# Shaping a minibinder against a DUF6036 protein

The surface this binder covers is made largely of loops. One loop presents a leucine followed by a stretch of small residues with accessible backbone. Beside it lie a hydrophobic patch and a helix bearing charged side chains. The target is a DUF6036 domain-containing protein from Xanthomonadales, and the binder is a 66-residue minibinder.

Target sequence: MAFNLREIFRTLADAKVDYVVVGGLAVILHGYLRATADLDLAIGLSPDNARRGMASLAAIGLRPRLPVTLEDFADPAKRAEWRDNRNMLVFPLWDPSNPLRSIDVFIDEPIAFEQLFQNAVTKEVDGVPVRVASIPHLIEMKRRAGRARDIEDIDKLQQIFEAGSDE

Starting binder: SKKWKQFLKMLKRYKELKKILEENGISFFIEEIFPKVTPENVTEEYLKDFEKALEQLEEILEEALQ

Here is the predicted structure of the unmutated complex.
């Protein structure tokens, strides 16, 4: 089964989960012609929002790829252990009935979630409103990652941002 | 024009690749290519970006079939 973005974003919206799309999909949603197979999310890490986020993704069949619980994700001490003792940057979810359906949820971000969320822009995916990281924030995240692909993405994001600024 | 003919060739390749990816249930995301491109507005930079996007789709397919 193909990955259903409408279903994912609908379930997050219905549960009023605060989230921001980041990574390659965010770049595509800003209008850069490229491909990715990845879905990367930042979600608000307050215990209530993290719990609602994980519960809504579980309701559509996503499960932790690691031998931990969704409730563990909502626990700041568990996330700190994963970051510090296991060098984890993301919490991967997948669909056991369709392993090609996976989502990475960030557990440690260089930009505070409140800043990411306040500056997020709304895009549309299959008729569903979607919150997407701002171009300046995507550039900052990609500069920290420093991969060769990130250099190309930064150039394109700057071109898109500059074109919008001339409005 | 040469750029438009090149675009149509890439578009045919894209449609074939998309069909294979969808038939195999492989998730992918790419900017909607239609209807913004015309014989009058297609550029060398757009074609370069499209070629890279096609290569990325091919990589996605190869990794999924391993």
């Amino acid at each position: 089964m193909a990955f259903n973005l409408r279903e994912i974003f609908r379930t997050l919206a219905d549960a009023k989960v605060d989230y921001v799309v980041v990574g390659g999909l965010a770049v595509i949603l800003h209008g850069y012609l490229r491909a990715t197979a990845d879905l990367d999310l930042a979600i608000g890490l307050s215990p209530d929002n993290a719990r609602r986020g994980m519960a809504s993704l579980a309701a559509i069949g996503l499960r932790p790829r690691l031998p931990v619980t969704l409730e563990d994700f909502a626990d700041p001490a568990k996330r700190a252990e994963w970051r510090d003792n296991r060098n984890m940057l993301v919490f991967p979810l997948w669909d056991p009935s369709n392993p090609l359906r996976s989502i990475d949820v960030f557990i440690d971000e260089p930009i505070a979630f409140e800043q990411l969320f306040q500056n997020a822009v709304t895009k549309e995916v299959d008729g569903v409103p979607v919150r997407v990281a701002s171009i300046p924030h995507l550039i900052e995240m990609k500069r920290r990652a420093g991969r060769a692909r990130d250099i190309e993405d930064i150039d394109k994001l700057q071109q898109i941002f500059e074109a919008g600024s001339d409005e | 024009s040469k750029k438009w003919k090149q675009f149509l060739k890439m578009l045919k390749r894209y449609k074939e690749l998309k069909k294979i990816l969808e038939e195999n249930g492989i998730s992918f995301f790419i900017e909607e290519i239609f209807p913004k491109v015309t014989p009058e507005n297609v550029t060398e930079e757009y074609l370069k970006d499209f070629e890279k996007a096609l290569e990325q789709l091919e990589e996605i397919l190869e990794e999924a079939l391993q």

All structures and effects on binding described here are computed, not measured.

At the start, the binder's loop places Phe29 against target Phe3, Leu5 and Leu25, while its second helix runs along target Leu33 to Ala37 and forms salt bridges with target Glu152 and Lys156. Each trial alters the current lead, the best design so far, and is judged against it.

## S27P

What happens when proline replaces Ser27 in the binder's loop? Predicted affinity rises, and this design becomes the current lead. Serine touches target Phe3 and hydrogen-bonds to its backbone, whereas proline rests against target Leu100. Nonpolar contact and a stiffer loop may outweigh the lost hydrogen bond.

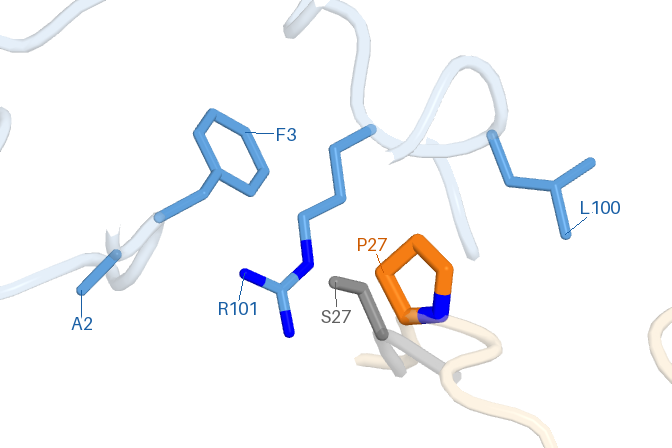
S27P, with the old side chain gray, the new one orange, and target Ala2, Phe3, Leu100 and Arg101 blue. Each close-up shows one of several predicted models, with close polar atoms joined by dashes; some don't hold up in repeat predictions, and the text doesn't count them.

## I26M/I30F

Can methionine and phenylalanine stand in for two loop isoleucines? Together they are expected to reduce affinity sharply. Binder Ile26 only grazes target Leu100, while Ile30 lies against target Leu33 and Ala35. The variant cannot be placed reliably on the target, and this trial cannot separate the two substitutions.

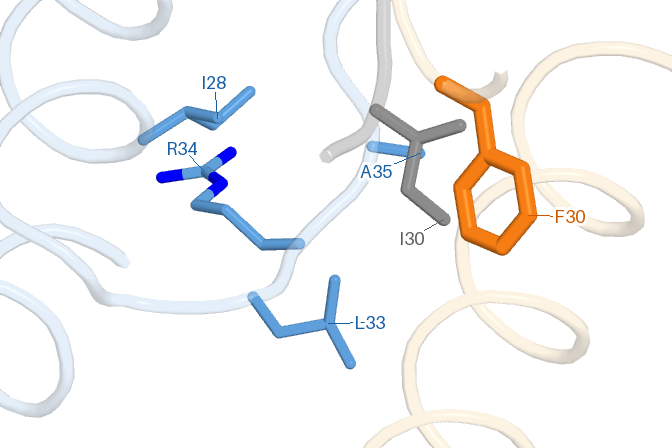
I30F beside target Ile28, Leu33, Arg34 and Ala35.

## I60M

How does methionine fare at position 60, in the binder's second helix? Predicted affinity falls. Ile60 sits against target Thr36 and Ala37, and with methionine no dependable binding arrangement emerges. A compact, branched side chain may fit here better than a long, flexible one.

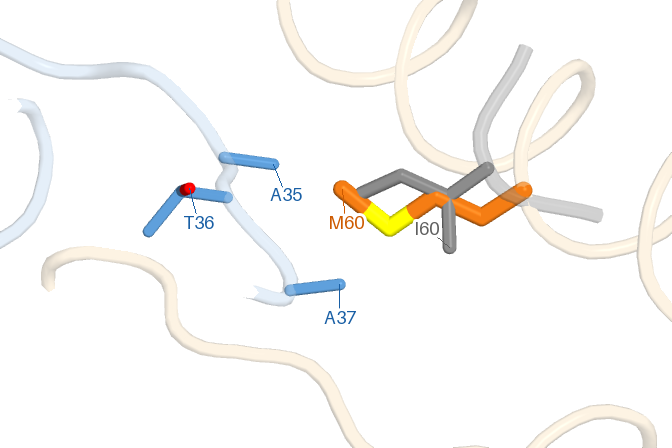
I60M near target Ala35, Thr36 and Ala37.

## I33D

What if Ile33 in the binder's loop becomes aspartate? The substitution is expected to enhance affinity and joins S27P in the current lead. Although Ile33 touches target Leu33 in the starting design, it has no steady partner by now, and aspartate finds none. Binder Lys52 also loses its packing against target Glu152. The contacts do not explain the gain.

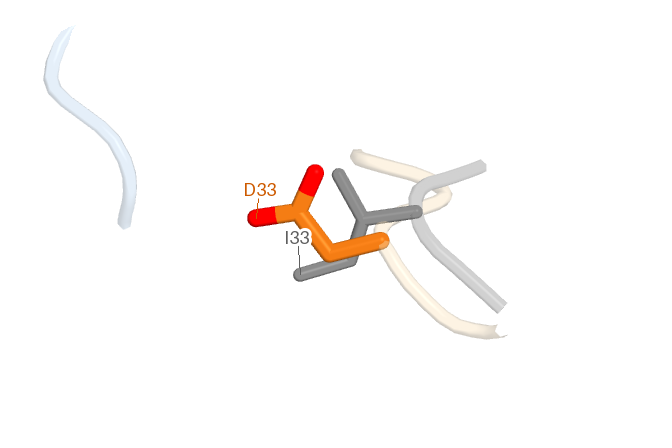
I33D, with no target residue close enough to be drawn.

## Y46N/I60M

What comes of pairing asparagine at position 46 with methionine at 60 in the second helix? Predicted affinity falls steeply. In the current lead, Tyr46 contacts target Leu33 and Ile60 contacts target Thr36 and Ala37, but the variant's placement is uncertain. Since I60M alone costs less in an earlier lead, losing the aromatic ring probably adds to the harm.

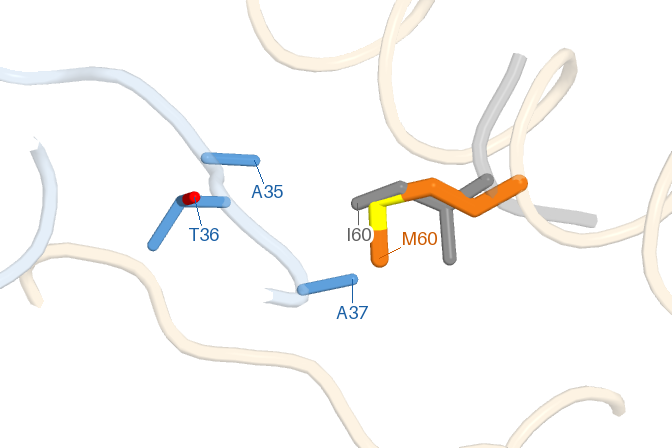
The I60M substitution with target Ala35, Thr36 and Ala37.

## I26L/I60E

And leucine at binder position 26 with glutamate at 60? This pair is expected to reduce affinity greatly. Ile26 merely brushes target Ala2 and Leu100, while Ile60 packs against target Thr36 and Ala37. No trustworthy complex results. A charge at a packing position is a plausible cause, though neither substitution is tested alone.

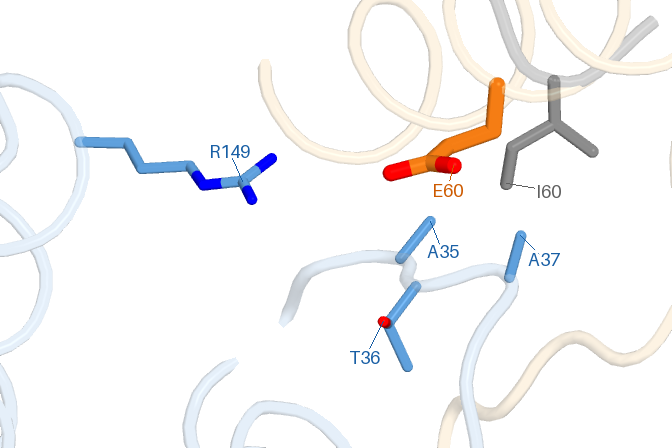
I60E with target Ala35, Thr36, Ala37 and Arg149.

## I60W

Does tryptophan suit binder position 60? Predicted affinity falls a long way. The ring keeps isoleucine's contacts with target Thr36 and Ala37 and adds Ala35. However, binder Gln56 loses its hydrogen bond to the backbone of target Ala35, and binder Ala53 leaves target Leu33. The extra bulk seems to disturb its neighbours.

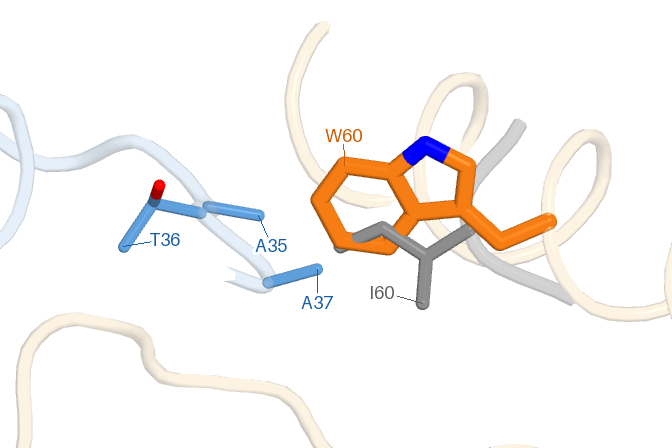
I60W alongside target Ala35, Thr36 and Ala37.

## P27S

With Asp33 now in the binder, what does restoring Ser27 do? It is expected to reduce affinity, so proline stays. In the current lead, Pro27 touches target Phe3, Leu100 and Arg101. Serine instead touches target Ala2 and regains the hydrogen bond to the Phe3 backbone, which again appears the poorer bargain.

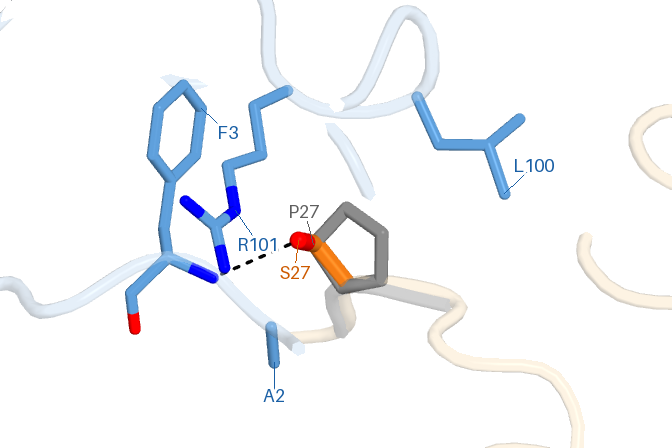
P27S among target Ala2, Phe3, Leu100 and Arg101.

## K52P

How does proline behave in place of binder Lys52? Predicted affinity falls. Lysine's salt bridge to target Glu152 disappears, proline makes no lasting contact, and binder Glu45 loses its bridge to target Lys156. Proline lacks the backbone NH used in helical hydrogen bonds, so distortion of the second helix could explain that more distant loss.

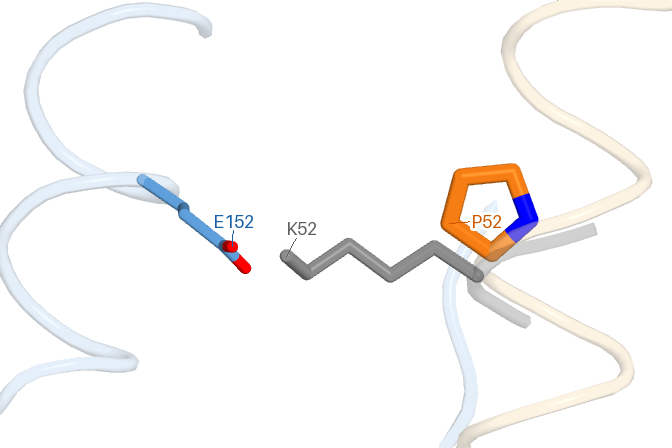
K52P next to target Glu152.

## D49Y

What follows when tyrosine replaces Asp49 in the same helix? Predicted affinity falls markedly. Aspartate touches target Leu33 and pairs with target Lys156, whereas tyrosine lies against target Tyr32. Binder Glu45 loses its bridge to Lys156 too, suggesting that an aromatic contact cannot replace this charge pairing.

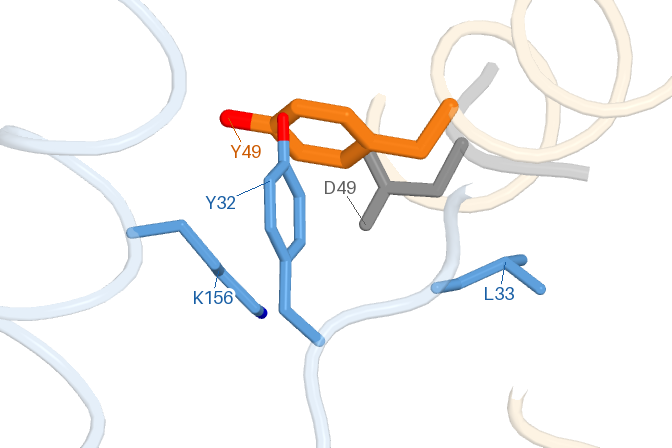
D49Y with target Tyr32, Leu33 and Lys156.

## A53V

What about valine for Ala53, one turn along the binder's helix? It is expected to reduce affinity. Both side chains touch target Leu33 and Arg34, but binder Ile30 now parts from target Ala35, and binder Phe50 from target Leu33. Even this modest enlargement may prop the surfaces apart.

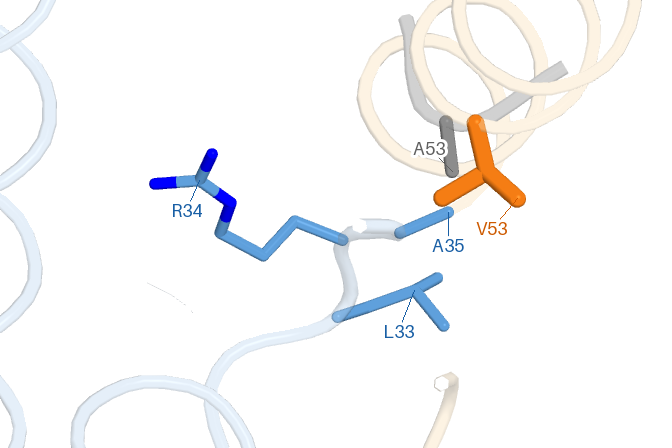
A53V near target Leu33, Arg34 and Ala35.

## D49F

Does phenylalanine, lacking tyrosine's hydroxyl, fare differently at binder position 49? Predicted affinity again falls sharply. Aspartate contacts target Leu33 and Lys156, while the variant has no reliable placement. Both aromatic substitutions remove the negative charge facing Lys156, a likely shared cause, although bulk may also matter.

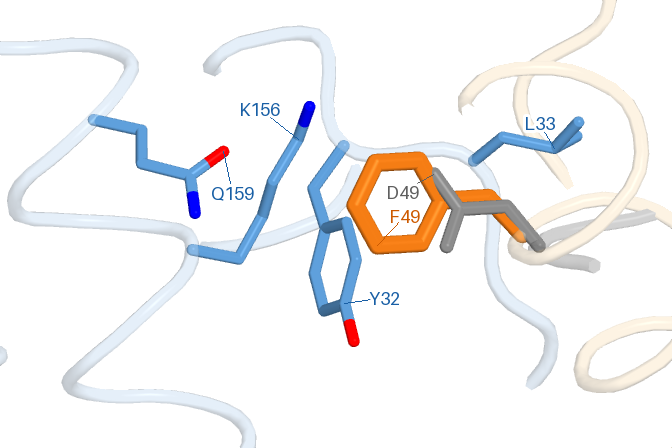
D49F beside target Tyr32, Leu33, Lys156 and Gln159.

## A53Y

What does tyrosine do at binder position 53? It is expected to reduce affinity severely. Alanine nestles against target Leu33 and Arg34, and with tyrosine the complex is too uncertain to assign contacts. The penalty grows from valine to tyrosine, which suggests there is little spare room.

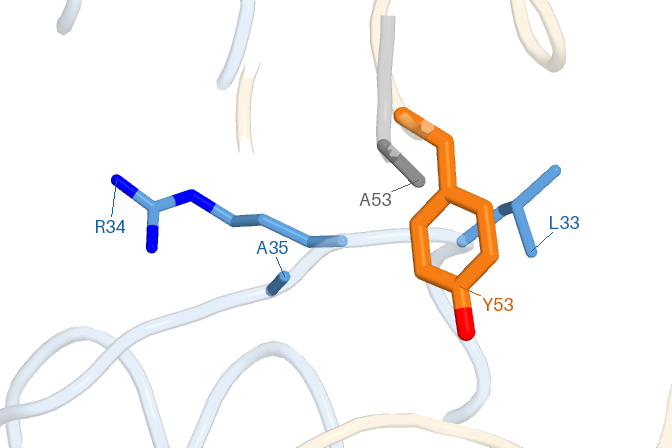
A53Y with target Leu33, Arg34 and Ala35.

## Q56L

Can leucine take over from Gln56 in the binder's second helix? Predicted affinity falls. Glutamine hydrogen-bonds to the backbone of target Ala35, while leucine packs against target Ala35 and Arg149. Here the polar bond appears worth more than the packing that replaces it.

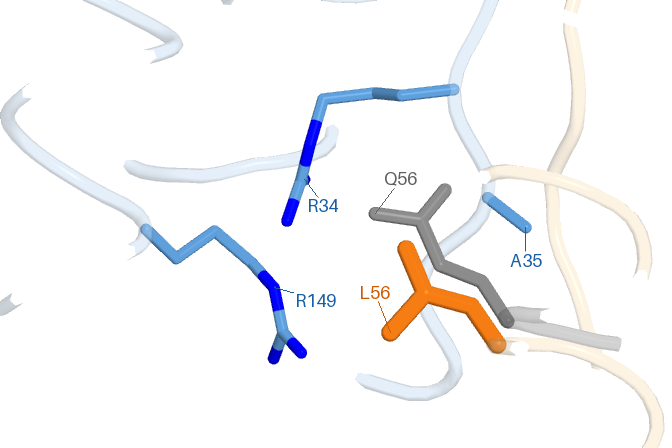
Q56L near target Arg34, Ala35 and Arg149.

## P27T

How does threonine compare with the binder's Pro27? It is expected to reduce affinity. Threonine touches target Phe3 and bonds to its backbone, but gives up proline's contacts with target Leu100 and Arg101. Binder Lys52 regains packing against target Glu152, apparently too little to compensate.

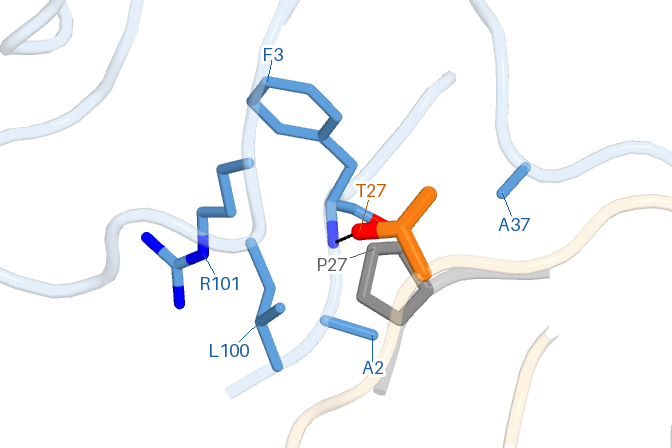
P27T amid target Ala2, Phe3, Ala37, Leu100 and Arg101.

## E31K/P35N

What if the binder's loop reverses its charge at position 31 and trades Pro35 for asparagine? Predicted affinity rises, and both substitutions enter the current lead. Glu31 skims target Ile28, Tyr32, Leu33 and Arg34, and Lys31 is just as loosely engaged with target Ile28, Leu29 and Leu33. Position 35 has no stable contact before or after. These contacts leave the gain unexplained, and neither substitution can be credited alone.

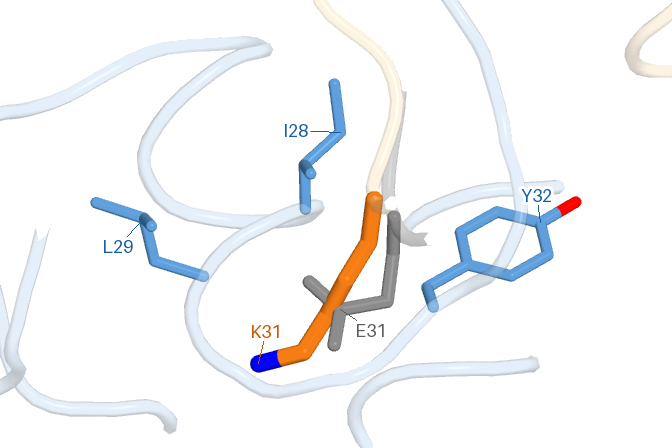
E31K beside target Ile28, Leu29 and Tyr32.

## F29T

What is the effect of threonine in place of Phe29 in the binder's loop? Predicted affinity falls. Phenylalanine reaches target Phe3, Leu5, Leu25 and the stretch from Thr36 to Leu39. Threonine keeps the backbone-to-backbone hydrogen bond with target Thr36 but packs only against target Leu25 and Ile28, probably leaving the hydrophobic patch underfilled.

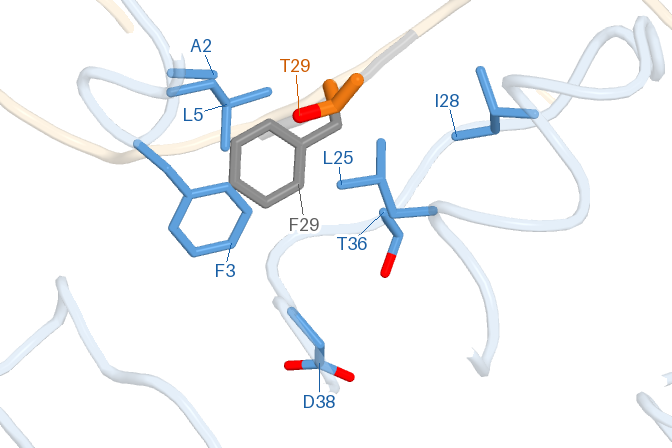
F29T with target Ala2, Phe3, Leu5, Leu25, Ile28, Thr36 and Asp38.

## I30F

How does I30F perform on its own? It is expected to reduce affinity, though less than it does alongside I26M in an earlier lead. Phenylalanine retains isoleucine's contacts with target Leu33 and Ala35 and adds Arg34. Meanwhile binder Phe34 leaves target Leu33 and binder Glu32 moves against it, perhaps a poorer partner for a leucine.

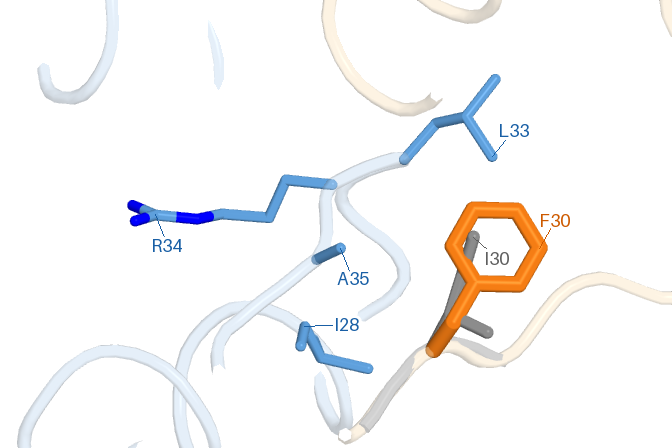
I30F near target Ile28, Leu33, Arg34 and Ala35.

## What this target wants

The best design overall carries S27P/E31K/I33D/P35N. Its predicted affinity is far above that of the start, and its interface is modelled with confidence.

Final binder: SKKWKQFLKMLKRYKELKKILEENGIPFFIKEDFNKVTPENVTEEYLKDFEKALEQLEEILEEALQ

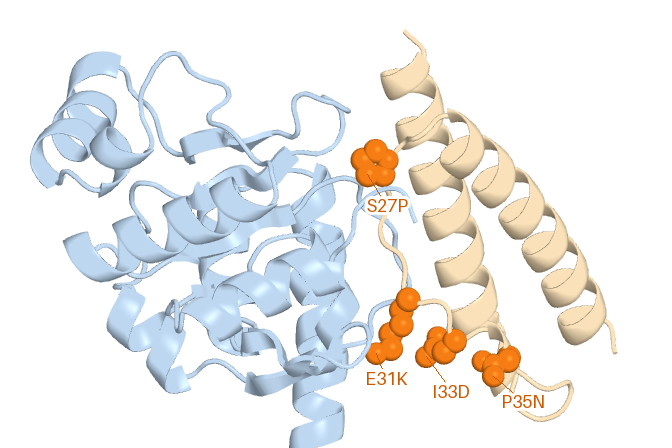
The final complex, with the target pale blue, the binder pale orange, and side chains that differ from the start as orange spheres.

In the binder's loop, the predictions favor proline at 27 against target Phe3 and Leu100, and a large hydrophobic ring at 29, whose backbone bonds to target Thr36. They also favor Asp33 and the Lys31 and Asn35 pair in that loop, for reasons the contacts do not reveal. Target Leu33 is a hub, surrounded by binder Ile30, Phe34, Tyr46, Asp49, Phe50 and Ala53.

Along the second helix, the predictions favor acidic residues at 45 and 49 facing target Lys156, a small alanine at 53, glutamine at 56 bonding to the backbone of target Ala35, and isoleucine at 60 over target Thr36 and Ala37. They argue against proline at 52, a small polar residue at 27 or 29, and aromatic bulk at 30, 49, 53 or 60, where a new contact can come at the expense of neighbouring ones.